Designing a minibinder against ribosome hibernation promoting factor

The target is ribosome hibernation promoting factor from Candidatus Kinetoplastibacterium, possibly a single domain of it: MNLNIIGRNVEITAAMQEYISKKLSNTLLRIEDELYASVAVYIEHKQHNIEINIRHINKTILHCKSSDTNLYDAIDDLSEKVERQLIKLKEKEKEKYF

The starting binder has 86 residues: GSEEEEAKELRAVLFKILDKVGEEDIKRLSDLIEKALIVRSKKIKVNAVGLKELLNFLKELREKYPENAEIIDEAIKLAEKLLRRQ

Modelled complex:
């Protein structure tokens, strides 16, 4: 799994990079295919925003965003949203085959 | 306050410390925060074993980072208080 993290108008600290990577890697380990995750962190309207775009073969399969006054709470919330969306995607794939 | 409020307070202080420690300590501190304070759907559960390990590591960090001793001591006091509830 490849995870790229950028800040649009904020500096990505080593702590931020470690926590984002850990939380999302644990969620994304359930995916066996070649997936690329792009994460953007930015401040807008006094909120920390974090977005993730997950692609497979250049096709976006998942996009989530979370906002919070505390970045680490936004990261936790994003991780849970990604997990729920991945479960939904896996359930849709099962329905296609049956 | 309540156990959950104390856990939230400790967690907020721990992330401030995470931004202040050197790169070699970031992963271990992050892992211990997750082990001790399990967050799901904005609720926090305390794992007593993880909290003891976190407390011991915070004591190591206090000696390693004397310039940050004040905030690390705050985390130690909160962790000890929370551990006594267990």
């Amino acid at each position: 799994m490849n995870l790229n993290i950028i800040g649009r108008n904020v500096e990505i600290t080593a702590a931020m990079q470690e926590y984002i990577s850990k939380k999302l890697s644990n969620t994304l380990l359930r995916i066996e295919d070649e997936l690329y995750a792009s994460v953007a962190v930015y401040i807008e309207h006094k909120q920390h925003n974090i977005e993730i775009n997950i692609r497979h073969i250049n096709k976006t399969i998942l996009h989530c965003k979370s906002s919070d006054t505390n970045l680490y709470d936004a990261i936790d919330d994003l991780s849970e949203k990604v997990e729920r969306q991945l479960i939904k995607l896996k359930e849709k794939e099962k329905e296609k085959y049956f | 306050g309540s156990e959950e409020e104390e856990a939230k307070e400790l967690r907020a202080v721990l992330f401030k410390i995470l931004d202040k420690v050197g790169e070699e300590d970031i992963k271990r501190l992050s892992d211990l925060i997750e082990k001790a304070l399990i967050v799901r759907s904005k609720k926090i559960k305390v794992n007593a074993v993880g909290l003891k390990e976190l407390l011991n590591f915070l004591k190591e960090l206090r000696e390693k980072y004397p310039e940050n001793a004040e905030i690390i001591d705050e985390a130690i006091k909160l962790a000890e208080k929370l551990l006594r509830r267990q």

The site lies mostly on target helices. One stretch presents Ala14, Ala15, Glu18, Tyr19, Lys22 and Lys23, and another presents Tyr72 and the acidic Asp73, Asp76, Asp77, Glu80 and Glu83, with Thr13 and Asn70 in loops. All structures and binding outcomes here are computed, with no experiment behind them. Each variant is compared with its parent, the best design so far, and substitutions are always in the binder.

Does Glu23 to Gln bind better or worse? Glu23, in the binder's second helix, only grazes target Ala14. Predicted binding is about the same. Gln23 is just as peripheral, suggesting that the charge matters little here, and binder Glu34 loses its hydrogen bond to target Tyr19 at no evident cost.

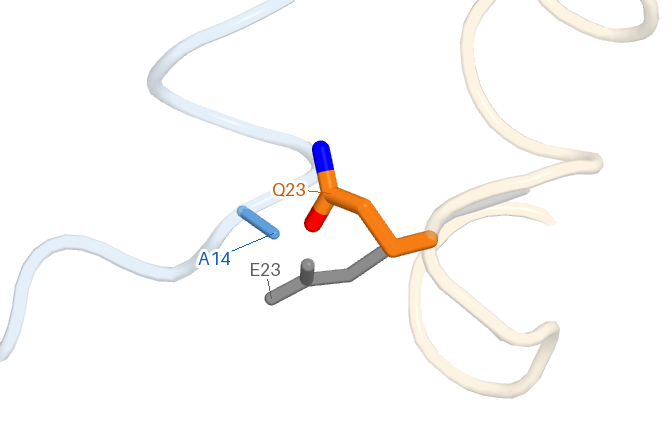
Glu23 to Gln beside target Ala14, with the old side chain gray, the new one orange and target residues blue. The close-ups each come from a single predicted structure, whose polar contacts are dashed; the text follows the consensus of the predictions, so the two can differ.

Where does a variant with Phe15 to Leu, Glu23 to Asp and Glu34 to Leu stand? Phe15, in the first helix, rests on target Tyr19 and Tyr72. Glu34, in the second, packs against and hydrogen-bonds to target Tyr19 and pairs with Lys23, but lies near the like-charged Asp76. The prediction is level with the parent. Leu15 retains both tyrosines, Asp23 stays marginal, and Leu34 lies against target Tyr19 and Lys22. Nonpolar contact may make up for the lost salt bridge.

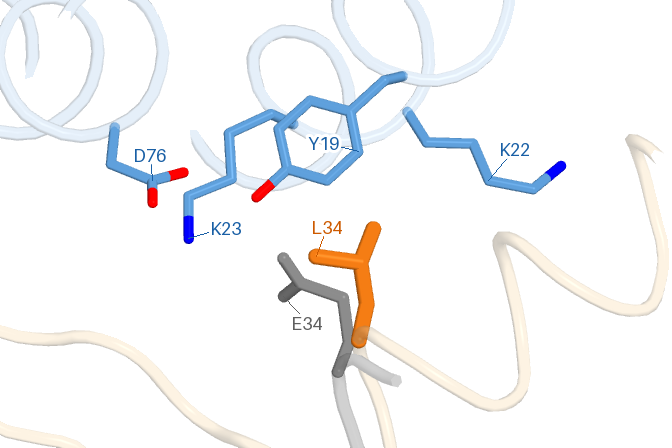
Glu34 to Leu, with target Tyr19, Lys22, Lys23 and Asp76.

Do Ile17 to Val, Arg40 to Lys and Ser41 to Gly make a better or a worse binder? Ile17 has no lasting target contact. In a binder loop, Arg40 leans on target Glu80 and forms a salt bridge with Glu83, while the Ser41 backbone hydrogen-bonds to Glu80. The model gives a worse binder. Val17 and Lys40 hold nothing on the target, and Gly41 only brushes Glu80. The loop's loosened grip is the likely cause.

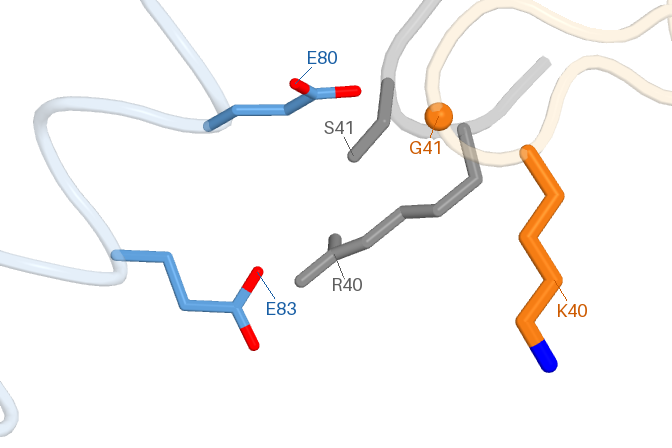
Arg40 to Lys and Ser41 to Gly, with target Glu80 and Glu83.

What happens with Ile26 to Val, Lys27 to Met and Ser30 to Pro? In the second helix, Ile26 covers target Ala14, Ala15 and Glu18, Lys27 rests on Glu18, and Ser30 hydrogen-bonds to Lys22. Binding is predicted to get worse. Met27 still meets Glu18, but the shorter Val26 leaves both alanines. Pro30 touches target Tyr19 and Lys22 without hydrogen bonding and may distort the helix, which could explain why binder Glu34 loses Tyr19.

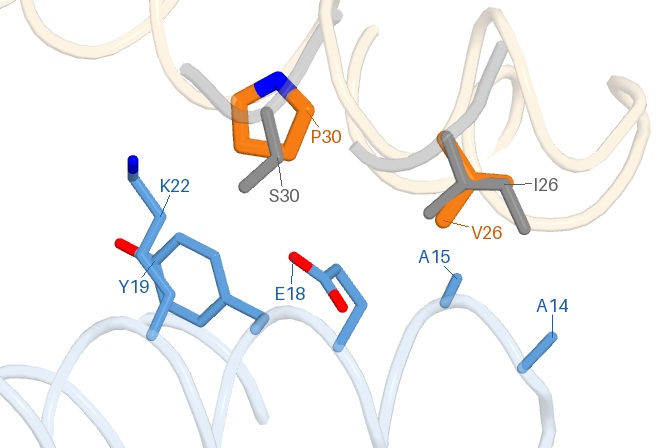
Ile26 to Val and Ser30 to Pro, with target Ala14, Ala15, Glu18, Tyr19 and Lys22.

Does Ser41 to Gly alone make the binder less effective? Ser41 holds target Glu80 through its backbone. Yes, the variant is predicted to be less effective. Gly41 keeps that hydrogen bond, but neighboring Arg40 lets go of target Glu80 and Glu83. Glycine probably makes the loop too flexible to position the arginine.

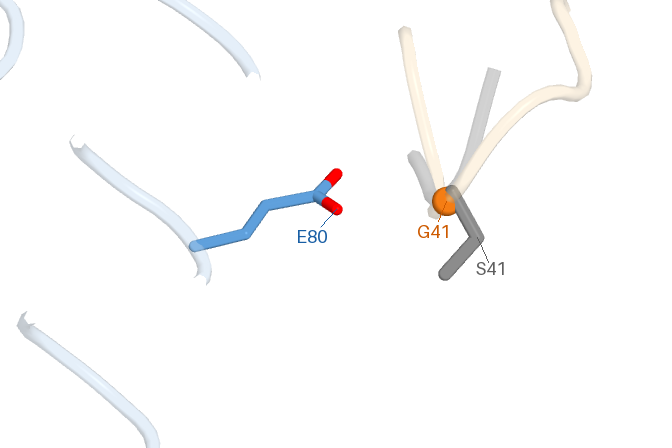
Ser41 to Gly, with target Glu80.

Is binding better or worse with Asp19 to Glu, Asp31 to Lys and Ser41 to Ile? Asp19 lightly touches target Thr13, Ala15 and Tyr72. Asp31, in the second helix, pairs with target Lys22 close to the like-charged Glu18, and Ser41 bonds to Glu80. Predicted binding drops sharply, and no reliable bound arrangement emerges. Lys31 could repel target Lys22, though the three effects cannot be separated.

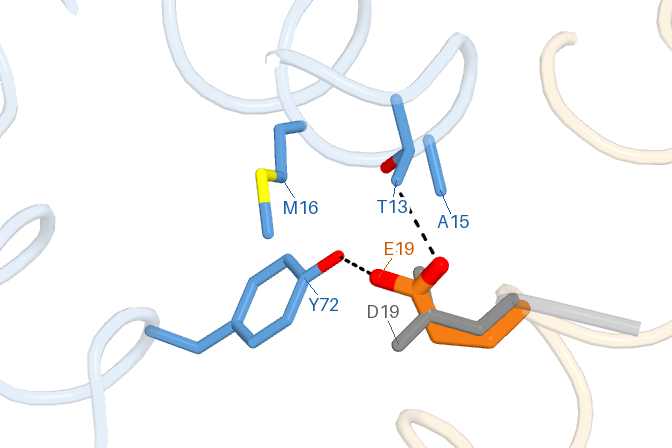
Asp19 to Glu, with target Thr13, Ala15, Met16 and Tyr72.

Where does Asp31 to Gly stand on its own? It replaces the salt-bridge partner of target Lys22. It is predicted to fall behind the parent. Gly31 scarcely reaches the lysine, so the ion pair seems worth more than any relief from repulsion by target Glu18. Glycine may also weaken the helix.

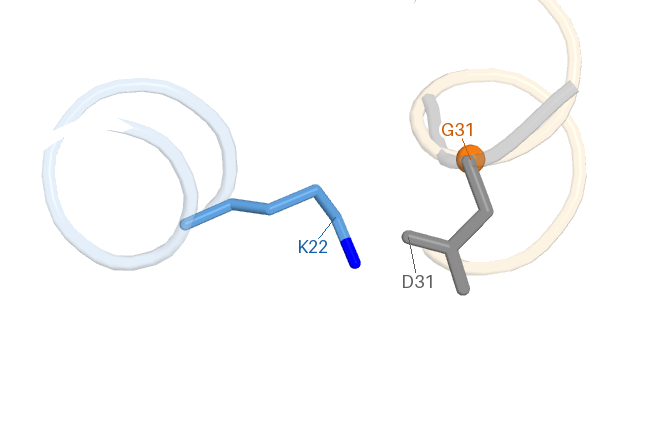
Asp31 to Gly, with target Lys22.

What kind of binder results from Lys27 to His, Ser30 to Asn and Glu34 to Arg? The original residues contact target Glu18, Lys22, and Tyr19 with Lys23, respectively. A far worse binder is predicted. His27 and Asn30 both hydrogen-bond to target Glu18, but Arg34 gives up the salt bridge and brings positive charge near Lys22. Binder Leu18 also slips off target Ala15. The charge reversal is a plausible culprit, though it is not tested alone.

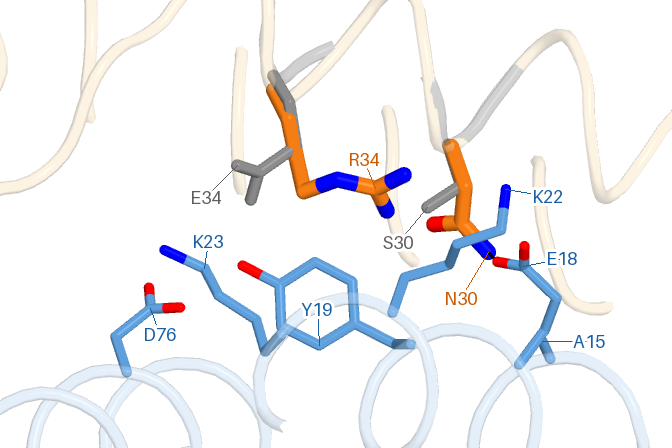
Glu34 to Arg and Ser30 to Asn, with target Glu18, Tyr19, Lys22 and Lys23 among the residues drawn.

Does binding get better or worse with Arg40 to Ser? Arg40 stretches from the loop to target Glu80 and Glu83. Worse, by the prediction. Ser40 hardly meets Glu80 and forms no salt bridge, and binder Glu34 stops packing against target Tyr19. This acidic patch appears to need a long, positive side chain.

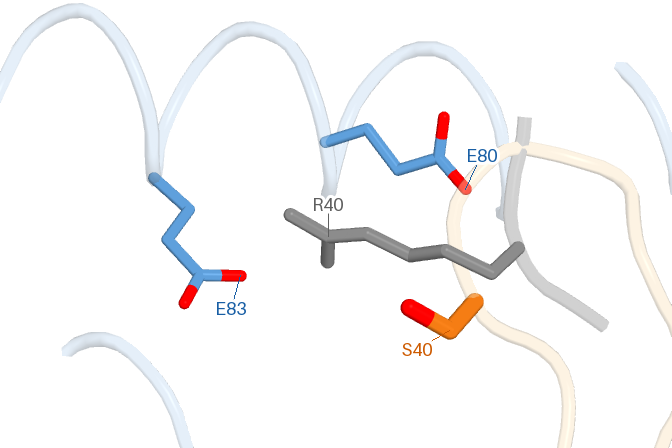
Arg40 to Ser, with target Glu80 and Glu83.

Does Ile38 to Pro make the binder less effective? Ile38 sits in the loop with no persistent target contact. No, it is predicted to be more effective, and it becomes the parent. Pro38 makes no such contact either, so direct contacts do not explain the gain; proline may stiffen the loop in a useful shape. In this new parent, binder Asp19 hydrogen-bonds to target Thr13 and Tyr72, while Ser30 only skims the target.

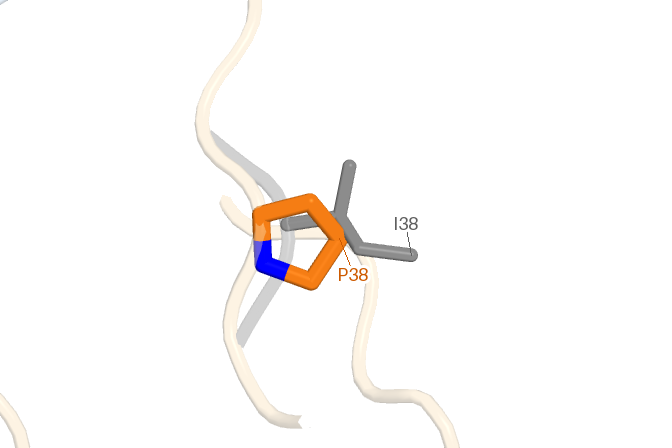
Ile38 to Pro, with no target residue close enough to draw.

Do Arg11 to Glu, Phe15 to Gln and Glu34 to His give better or worse binding? Arg11, in the first helix, hydrogen-bonds to target Tyr19 and pairs with Asp73 and Asp76. Phe15 and Glu34 both lie against Tyr19, and also meet Tyr72 and Lys23, respectively. Predicted binding falls steeply, with no dependable model of the complex. Glu11 would face like charges and Gln15 would remove an aromatic surface, and either could contribute.

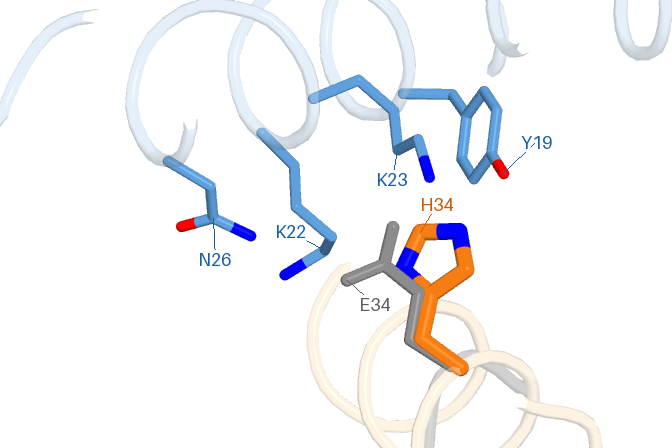
Glu34 to His, laid onto the parent's pose, with target Tyr19, Lys22, Lys23 and Asn26.

Where do Asp19 to Glu, Ile26 to Met and Glu34 to Trp leave the design? Asp19 bonds to target Thr13 and Tyr72, Ile26 covers Ala14, Ala15 and Glu18, and Glu34 engages Tyr19 and Lys23. The variant is predicted to trail the parent. Glu19 and Met26 preserve their contacts, and new ones appear, but Trp34 settles on target Lys23 and Asn26, away from Tyr19. Binder Arg11 also loses its bond to Tyr19. Uncovering that tyrosine may outweigh the additions.

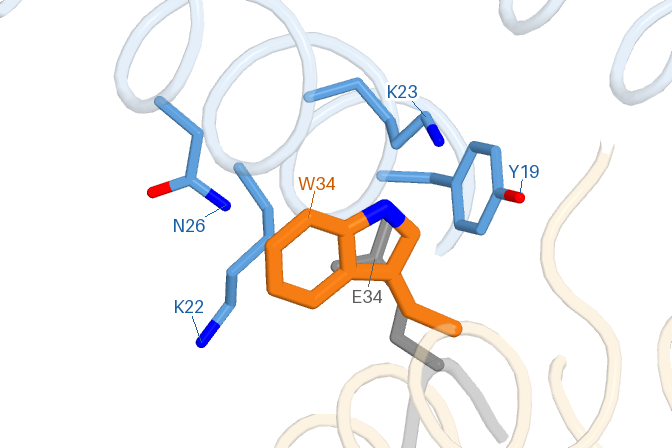
Glu34 to Trp, with target Tyr19, Lys22, Lys23 and Asn26.

Do Arg11 to Tyr, Glu23 to Asp and Ile26 to Thr yield a better or a worse binder? Arg11 holds target Tyr19, Asp73 and Asp76, Glu23 grazes Ala14, and Ile26 spans Ala14, Ala15 and Glu18. The prediction is a much worse binder with no credible docked position. Asp23 was tolerated earlier, so suspicion falls on the lost charge at 11 and the smaller, more polar residue at 26.

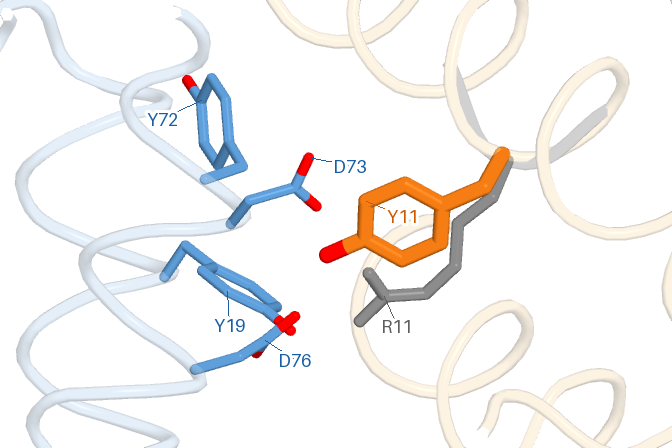
Arg11 to Tyr, laid onto the parent's pose, with target Tyr19, Tyr72, Asp73 and Asp76.

How does binding respond to Asp31 to Trp, Arg40 to His and Lys42 to Val? Asp31 pairs with target Lys22, Arg40 pairs with Glu83, and Lys42 in the loop just brushes Asp77. Binding is expected to get far worse, and the model cannot place the binder with confidence. Removing both salt-bridge partners probably matters, since replacing either alone was already unfavorable.

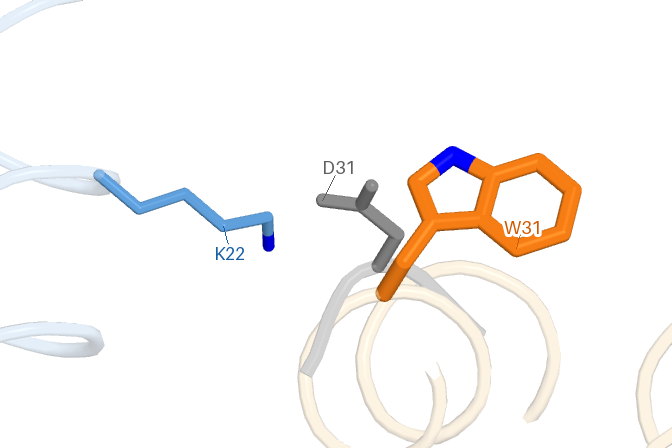
Asp31 to Trp, with target Lys22.

Do Phe15 to Tyr, Ser30 to Val and Glu34 to Phe make the binder less effective? Phe15 rests on target Tyr19 and Tyr72, Ser30 skims Glu18, Tyr19 and Lys22, and Glu34 meets Tyr19 and Lys23. No, the variant is predicted to be more effective, and it becomes the parent. Tyr15 adds target Asn70, Val30 fits against the residues serine skimmed, and Phe34 covers Tyr19, Lys22 and Lys23. Binder Leu18 gains target Tyr72, and Val39 gains Asp76. Broader packing over the tyrosines and the lysines' carbon chains likely outweighs the lost salt bridges of Glu34 to target Lys23 and Arg11 to target Asp73, though no single substitution can be credited.

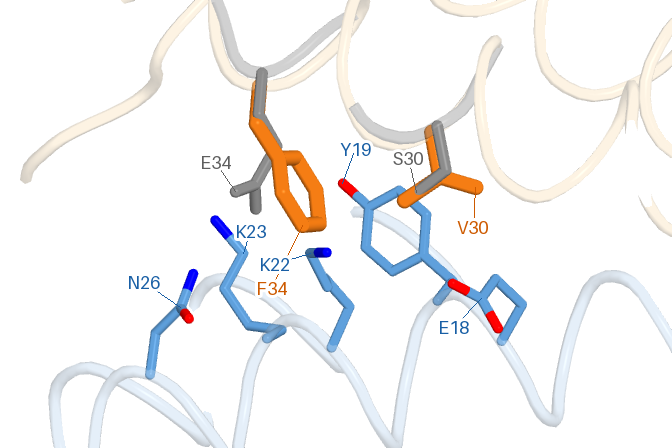
Glu34 to Phe and Ser30 to Val, with target Glu18, Tyr19, Lys22, Lys23 and Asn26.

Is Leu18 to Ala better or worse? Leu18, in the first helix, nestles against target Ala15 and Tyr72. Predicted binding drops sharply. Ala18 barely reaches Ala15, while binder Tyr15 loses target Asn70 and Val30 loses Lys22. Binder Arg11 regains target Asp73 without rescuing the design. The leucine apparently fills a space that supports the surrounding packing.

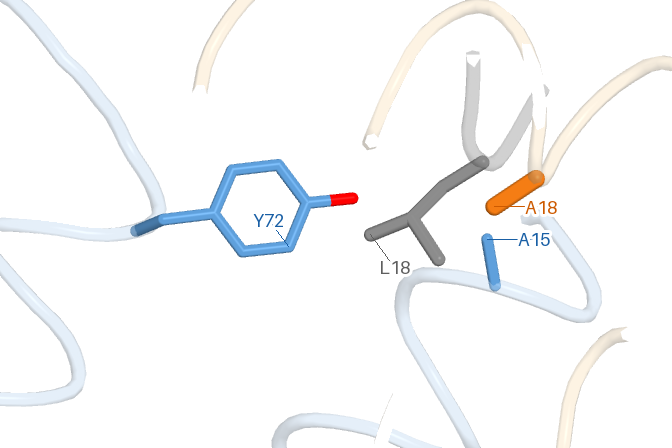
Leu18 to Ala, with target Ala15 and Tyr72.

The best design overall carries Phe15 to Tyr, Ser30 to Val, Glu34 to Phe and Ile38 to Pro. Its interface is modelled with confidence, and it is predicted to bind far better than the starting binder: GSEEEEAKELRAVLYKILDKVGEEDIKRLVDLIFKALPVRSKKIKVNAVGLKELLNFLKELREKYPENAEIIDEAIKLAEKLLRRQ

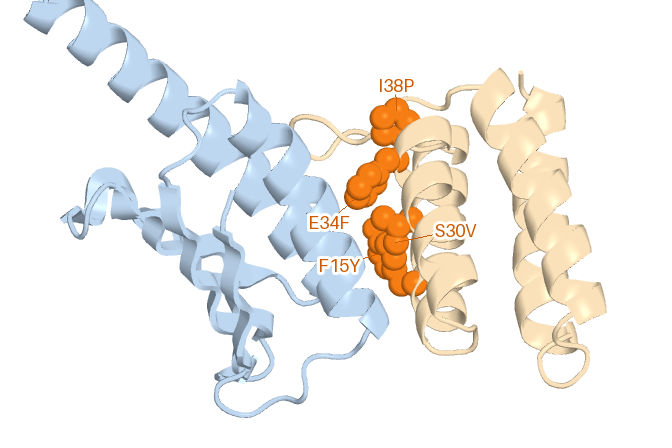
The final complex, with the target pale blue, the binder pale orange and side chains that differ from the start as orange spheres.

What does this target want from a binder? The predictions favor a largely nonpolar center over target Ala14, Ala15, Tyr19 and Tyr72, supplied by binder Tyr15, Leu18, Ile26, Val30 and Phe34. Leu18 has the clearest individual support, while the others are judged only in combinations. Around that center they favor matched charges: binder Arg11 toward target Asp76, Asp31 toward Lys22, and Arg40 toward Glu83. They also favor Pro38 and Ser41 in the loop, probably for its shape, while position 23 appears tolerant.

The predictions argue against shrinking Leu18, removing the charge at 31 or 40, and placing glycine at 41. With less certainty, they also discourage replacing Arg11, a smaller residue at 26, proline at 30, tryptophan at 34, and positive side chains facing the target's lysines.